Variants of a nanobody designed against an Acetobacteraceae cupin domain protein

The target is a cupin domain protein from Acetobacteraceae: MADSVRLAAADVAATPFVIPGAEGEFRIQVLNEDTARGVVTTIVHIPPGGRIPAHSHTKGAEMHYVLSGDLIDGGERLGPGAFLTHPAGMVHGPHESEGGAQVLTVQQWQSTDGDFDFHPA

Starting nanobody, numbered sequentially along the chain: DVQLVESGGGLVQAGGSLRLSCAASGFTFSKSMDYWGRQAPGKGREWVSGIDYDGSVTAYASSVKGRFTISRDNAKNTLYLQMNNLKPEDTALYYCAKAYGGTPSSAYWGQGTQVTVSS

Computed backbone of the complex, before any changes:
């Protein structure tokens, strides 16, 4: 029988996060991994001046919720409380931040081989 | 099935060097984001270094930056960690891992290779 998971984000280590083509030193906190459904829940730390180039995902939608700071998505500035989602196959980004940001993500990337589903535009 | 097999560990004096290798199979290595981690006795697992699928982007934990170099050879399905200027605090079980969808994941870890640094 599966048990509930409870944690505080402050107790989850933020580790460096390697993103193809990105500028800046990103970090990530992995809150939950549901590999059976292909869903990962994380907090991504975007450094000041950080940039993720425009890209797409083929396996599932990308979802973000801004926890703090500024997220610039395709030129549109989003602050804390903003929610965004991009459907599979849609080119989106670049994702940028001037002052840095923390963004809750729920990623539904289903790769049968566990490959990174990240396709630069 | 995903398999990751580390080698190259051993006993080395402080200041010395080792090169770790990780042989990968059961997945398309050239499309995978990969990293090295380590676990010292009595401590939790620590992320050490990561590399993107073509080797163009790398990252390092602050404790190893400037001393360790991650690299990959996609033709040989092999991940490497060159460790220079080793210190006793680098003593740990070192393991390679395949990220899950670009995210660090404990689901795809090798069994590890022991590195012991004597003073």
């Amino acid at each position: 029988m599966a048990d509930s998971v409870r944690l505080a984000a402050a107790d989850v280590a933020a580790t460096p996060f390697v993103i193809p083509g990105a500028e800046g030193e990103f970090r990530i906190q992995v809150l939950n991994e549901d590999t059976a459904r292909g869903v990962v829940t994380t907090i991504v730390h975007i450094p000041p001046g950080g940039r993720i180039p425009a890209h797409s995902h083929t396996k599932g939608a990308e979802m973000h919720y801004v926890l703090s700071g500024d997220l610039i998505d395709g030129g549109e500035r989003l602050g804390p409380g903003a929610f965004l989602t991009h459907p599979a196959g849609m080119v989106h980004g670049p994702h940028e931040s001037e002052g840095g940001a923390q963004v809750l993500t729920v990623q539904q990337w289903q790769s049968t081989d566990g490959d990174f589903d990240f396709h630069p535009a | 099935d995903v398999q990751l097999v580390e080698s190259g560990g051993g006993l080395v004096q402080a200041g010395g060097s080792l090169r770790l290798s990780c042989a990968a199979s059961g997945f398309t290595f050239s499309k995978s984001m990969d990293y090295w981690g380590r676990q010292a006795p009595g401590k939790g697992r620590e992320w050490v270094s990561g590399i993107d699928y073509d080797g163009s982007v790398t990252a390092y934990a602050s404790s190893v930056k400037g001393r360790f170099t991650i690299s990959r050879d996609n033709a040989k399905n092999t991940l490497y960690l060159q460790m220079n200027n080793l210190k006793p605090e680098d003593t740990a079980l070192y393991y390679c891992a395949k990220a899950y969808g670009g995210t660090p994941s404990s689901a795809y870890w090798g069994q590890g290779t022991q590195v012991t640094v004597s003073s």

All structures and binding outcomes described here are computed predictions, not measurements.

The first design, P104H/S105H, is flagged for a predicted loss of affinity relative to the starting nanobody. In the binder's CDR3, P104 rests against target I28 and S105 hydrogen-bonds to target E33. Two imidazole rings may fit poorly where these compact residues sit, but the variant has no reliably modelled pose, so its contacts are unknown. The starting nanobody remains the current lead.

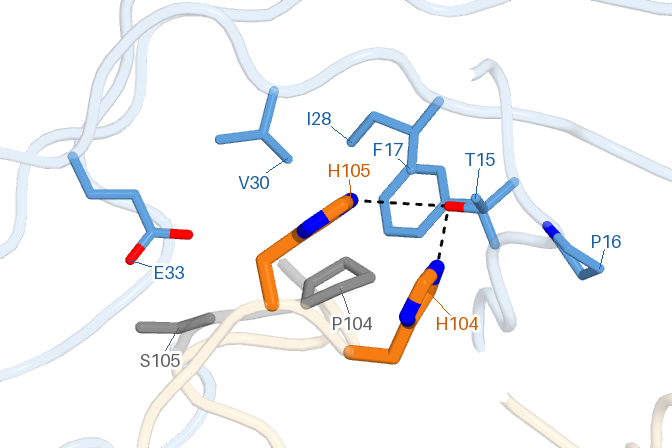
P104H/S105H with target I28, V30 and E33, showing old side chains in gray, new ones in orange and target residues in blue. Here and below, any dashes link polar atoms that lie close in one sampled model; only those that persist from model to model count as bonds in the text.

Against the target, K98R/A99S is predicted to perform worse than the current lead. Binder K98 in CDR3 donates a hydrogen bond to the backbone of target G114, which binder A99 only grazes. Arginine keeps the positive charge, yet the complex becomes uncertain. Either its broader head group or the added serine hydroxyl could be responsible.

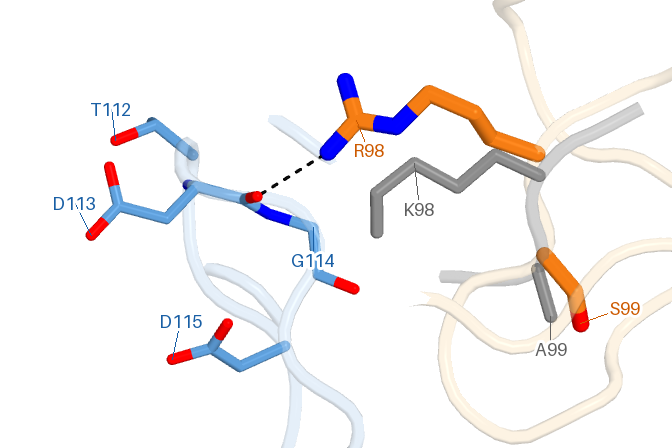
K98R/A99S with target residues T112 to D115.

The next design, M33Y/V57F, is expected to hurt binding. Binder M33 in CDR1 lies against target V18, P20 and F116, and binder V57 in CDR2 also meets V18. No dependable binding mode emerges with aromatic rings at both positions, which suggests that this nonpolar patch has limited room.

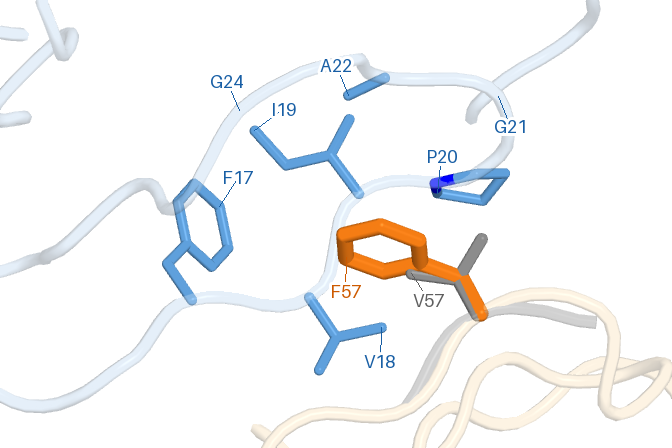
V57F overlaid on the earlier design's pose, with target V18, P20 and G21.

Introduced into the current lead, V57Y/Y100R is a predicted setback. It enlarges the binder residue touching target V18 and replaces the CDR3 ring that contacts target T35, G38 and V40 with a flexible cation. The variant cannot be placed with confidence, and this design alone does not separate the two changes.

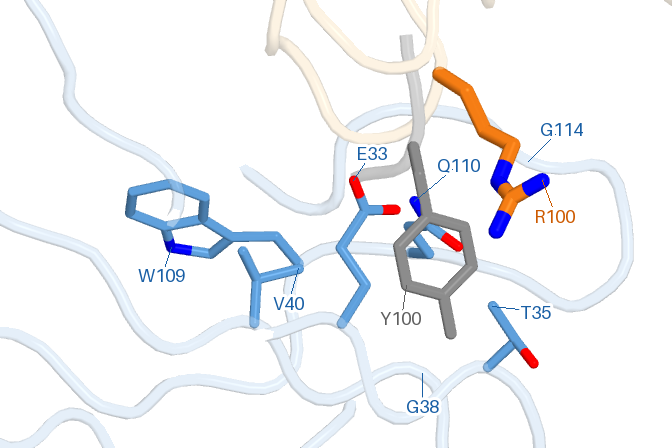
Y100R with target T35, G38, V40 and Q110.

F27R/Y100S registers a likely drop in computed affinity. Binder F27 in CDR1 has no persistent target contact, although phenylalanine here often supports the loop's fold. Serine at binder position 100 is probably too short to cover target T35, G38 and V40. Either effect could account for the unresolved pose.

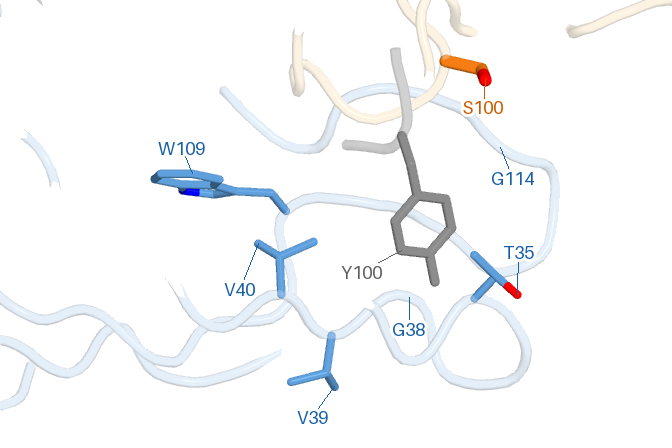
Y100S with target T35, G38 and V40.

The P104E/S105Y variant is modelled to bind less well than the current lead. It puts a carboxylate where the binder meets nonpolar target I28, and a large ring where serine bonds to target E33. The new contacts cannot be assigned, but a poorly solvated charge and crowding are both plausible costs.

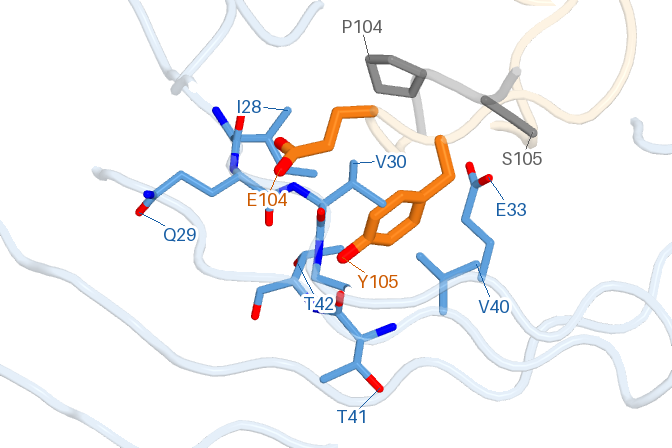
P104E/S105Y superimposed on the earlier design's pose, with target I28, V30 and E33.

For Y53M/P104N, the prediction is weaker binding. Binder Y53 in CDR2 lies against target P20, an aromatic–proline pairing that is often favorable, while binder P104 meets target I28. The changes remove both rings and leave the pose ill defined, perhaps through lost nonpolar contact or a more flexible CDR3.

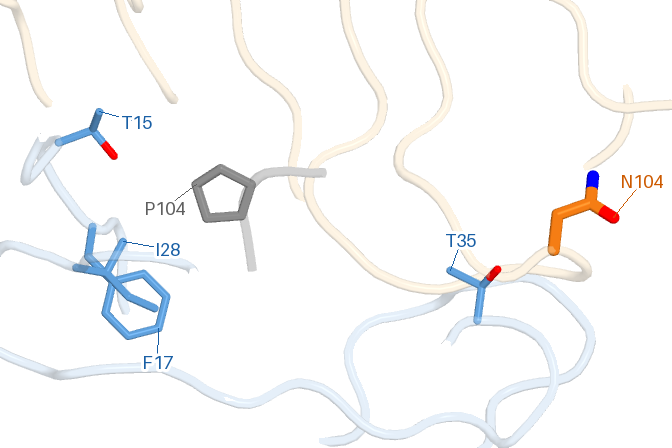
P104N overlaid on the earlier design's pose, with target T15, F17 and I28.

In this binder, V57Y/G101Y is expected to impair binding. Binder G101 in CDR3 skims target W109, G114, D115 and F116, where there may be little space for a side chain. The variant has no trustworthy pose, like the earlier designs with a ring at binder position 57, so crowding at target V18 is another candidate.

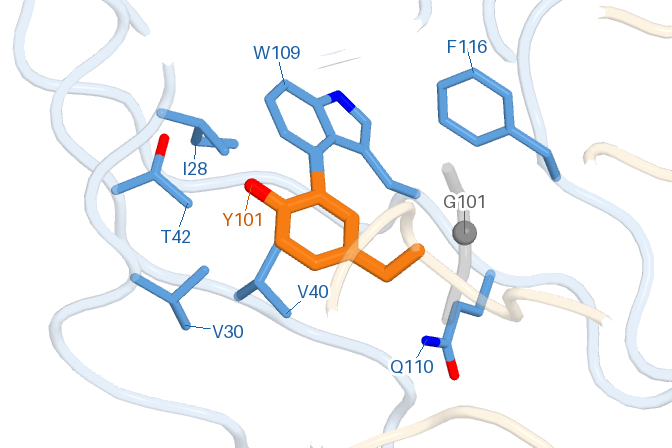
G101Y with target V40, W109, Q110 and F116.

A59D/P104N is flagged for reduced affinity in the prediction. Binder A59 in CDR2 lightly touches target P16 and V18, and binder P104 contacts target I28. Both changes bring polar groups to nonpolar surfaces, which may explain why no convincing complex results.

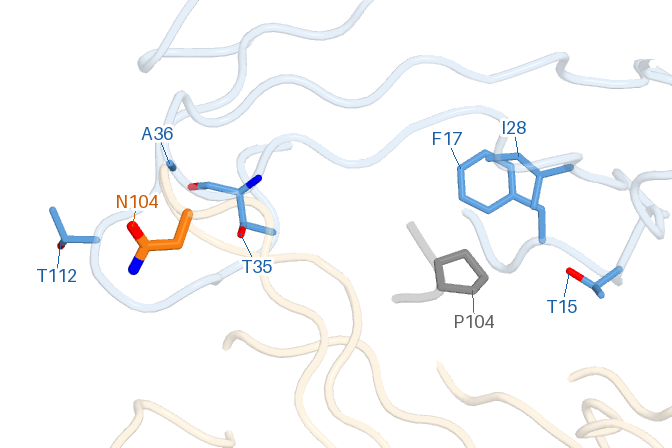
P104N superimposed on the earlier design's pose, with target F17, I28 and T35.

Against the target, M33N/Y100T is computed to fare worse than the current lead. Asparagine offers a polar amide to target V18, P20 and F116, and threonine has less reach than tyrosine toward target T35, G38 and V40. The binder's placement is uncertain, so loss of hydrophobic contact remains an inference.

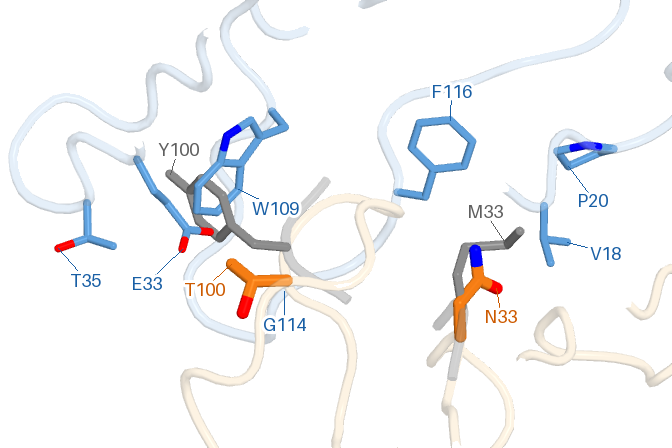
M33N/Y100T with target V18, P20, T35 and F116.

K31H/K98N comes next and is predicted to weaken binding. Binder K31 in CDR1 leans on target D115, and binder K98 bonds to the backbone of target G114. Replacing both lysines removes reach and positive charge beside an acidic loop, a reasonable explanation that the unreliable pose cannot confirm.

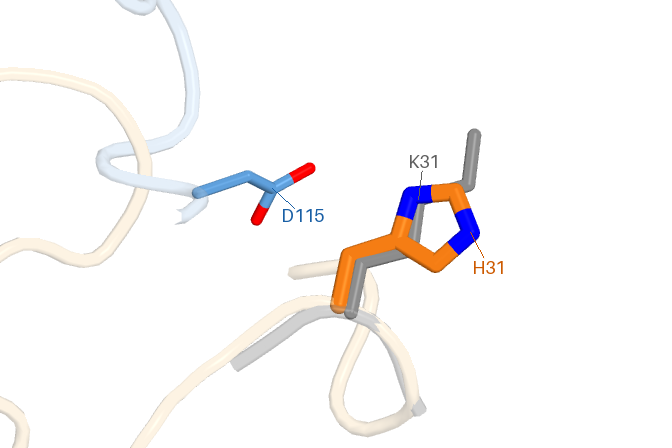
K31H overlaid on the earlier design's pose, with target D115.

Introduced together, Y53I/Y100S is a setback for modelled binding. The binder gives up one aromatic ring against target P20 and another against target T35, G38 and V40. The smaller replacements may cover these surfaces poorly, and no clear pose is obtained. The starting nanobody is still the current lead.

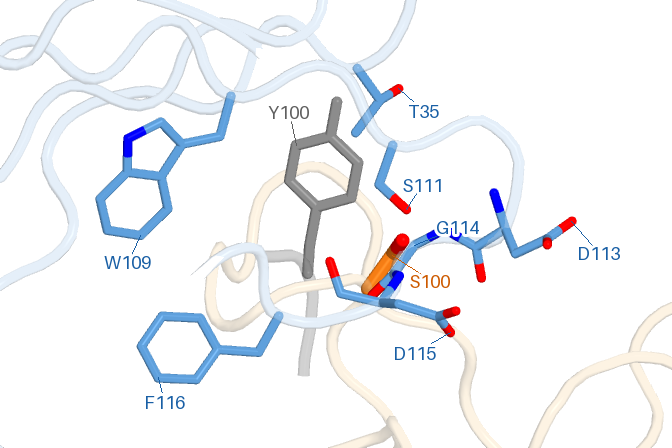
Y100S superimposed on the earlier design's pose, with target T35, W109 and G114.

M33I/Y100R is flagged for a predicted gain in affinity. Binder I33 keeps the contacts of methionine with target V18, P20 and F116, and its compact, less flexible hydrocarbon may suit this patch better than the bulky tyrosine or polar asparagine tried earlier. Binder R100 still touches target T35 but exchanges target G38 and V40 for contact and a hydrogen bond with target Q110. Because Y100R also appeared in the unfavorable V57Y/Y100R design, the accompanying change evidently matters, and neither change can be credited alone. Both are carried forward in the new current lead.

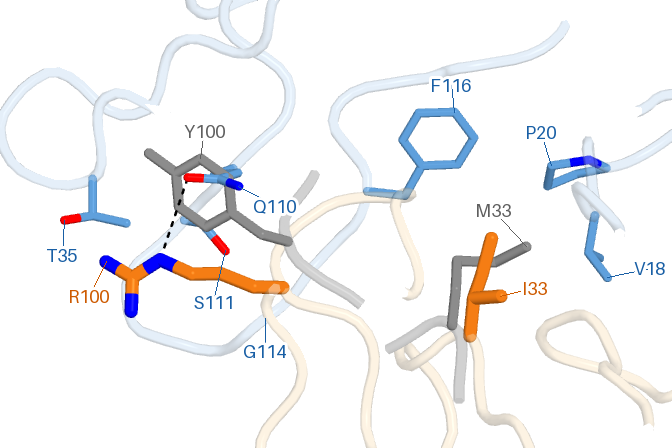
M33I/Y100R with target V18, P20, T35, Q110 and F116.

Against the target, R100H/S106L is predicted to outperform the current lead. Binder H100 stays against target Q110, although in this model it lacks the arginine's hydrogen bond and its contact with target T35. Binder S106 in CDR3 bonds to target E33 through both backbone and side chain, whereas L106 makes no lasting target contact. These losses do not explain the gain. The design becomes the current lead, retaining M33I.

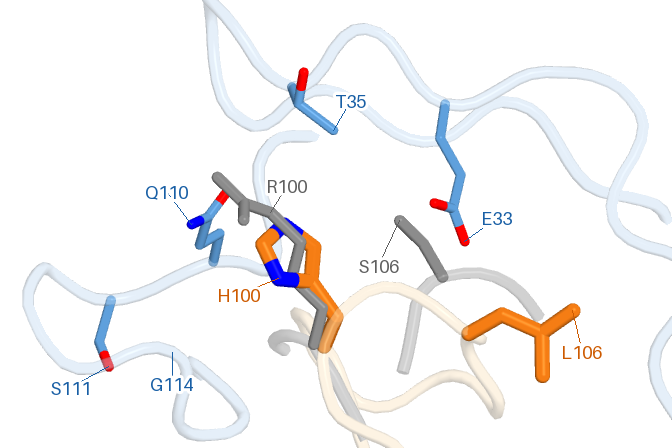
R100H/S106L with target E33, T35 and Q110.

The next design, D34M/T103L, is expected to help binding. Binder T103 in CDR3 only brushes target I28, V30, V40 and W109, whereas L103 settles against target F17, V30 and V40. The longer, nonpolar leucine plausibly fills this hydrophobic surface more fully. Binder V57 also gains contact with target G21. Binder position 34 in CDR1 has no consistent target contact before or after, but an indirect contribution cannot be excluded. Both changes join the current lead.

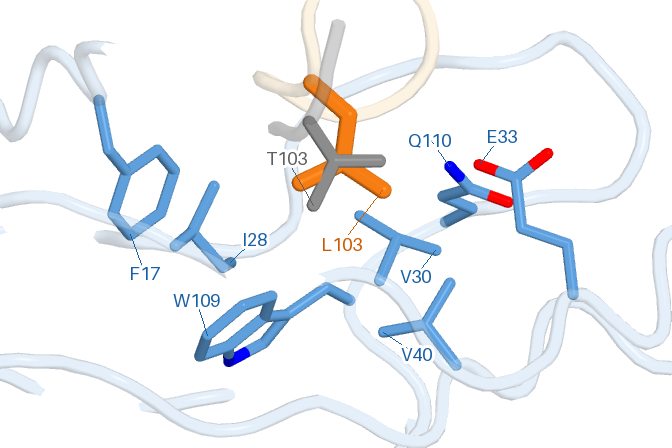
T103L with target F17, I28, V30 and V40.

Introduced into the current lead, Y35V/I51L is a large setback for predicted binding. Binder Y35 in CDR1 both presses against target V18 and hydrogen-bonds to its backbone, and the short valine, which has no hydroxyl, does neither. Binder position 51 in CDR2 makes only marginal contact with V18 as either isoleucine or leucine, so the loss of tyrosine is the likelier cause, though it is not tested alone. Elsewhere, binder V57 loses target V18, binder A59 loses target P16, and binder W47 shifts from target T15 to P16. A new contact between binder D52 and target P20 and a salt bridge between binder K98 and target D115 apparently do not compensate. Neither change is kept.

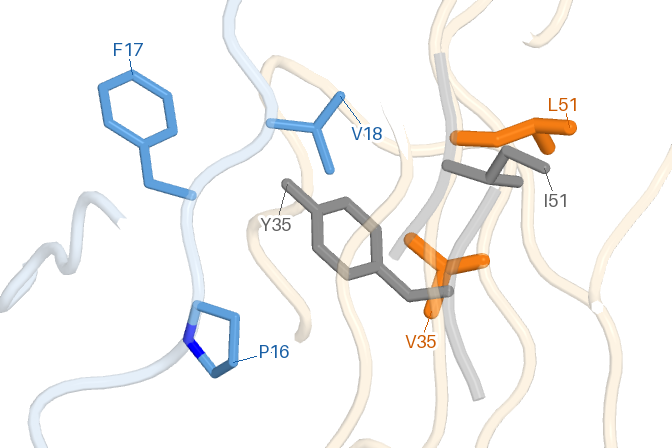
Y35V/I51L with target P16, F17 and V18.

The best design overall is M33I/D34M/Y100H/T103L/S106L, which has a confidently modelled interface and is predicted to bind far better than the starting nanobody. Its sequence is: DVQLVESGGGLVQAGGSLRLSCAASGFTFSKSIMYWGRQAPGKGREWVSGIDYDGSVTAYASSVKGRFTISRDNAKNTLYLQMNNLKPEDTALYYCAKAHGGLPSLAYWGQGTQVTVSS

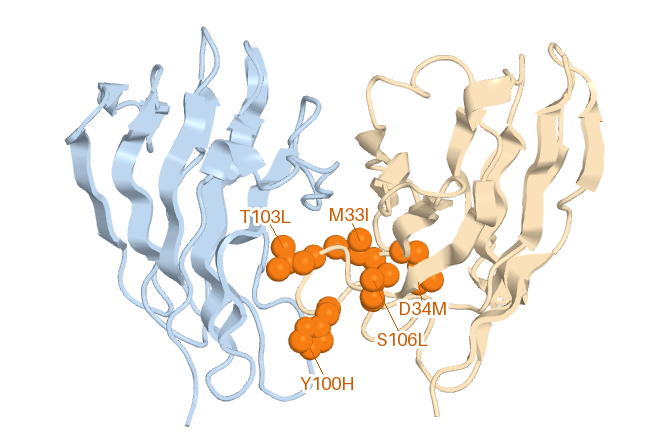
The whole final complex, with the target in pale blue, the binder in pale orange and side chains that differ from the start as orange spheres.

The predictions favor a binder that covers the target loop from T15 to G21 with closely fitted, largely nonpolar side chains. Target V18 is central, receiving contacts from binder I33, Y35 and V57 and a hydrogen bond to its backbone from Y35. Moderately sized aliphatic residues appear to suit binder positions 33 and 57, with I33 also reaching target P20 and F116, while tyrosine suits position 35. Around them, binder W47, A59 and Y53 meet target T15, P16 and P20, respectively. The framework adds a backbone hydrogen bond from binder Y60 to target R27 and a salt bridge from binder K65 to target E25.

In CDR3, the favored arrangement places leucine at position 103 against target F17, V30 and V40, and a polar side chain at position 100 that is long enough to reach target Q110. In the final model, binder H100 bonds to Q110 through both backbone and side chain and touches target G114, while binder G101 forms a main-chain hydrogen bond with the backbone of G114.

The predictions disfavor designs that put aromatic bulk at binder positions 33, 57, 101 or 105, place polar or charged residues at 33, 59 or 104, shorten position 100 to serine or threonine, or replace Y53 or K98. The largest predicted loss accompanies removal of binder Y35. Since every design pairs two changes, these preferences are inferences from combinations of changes.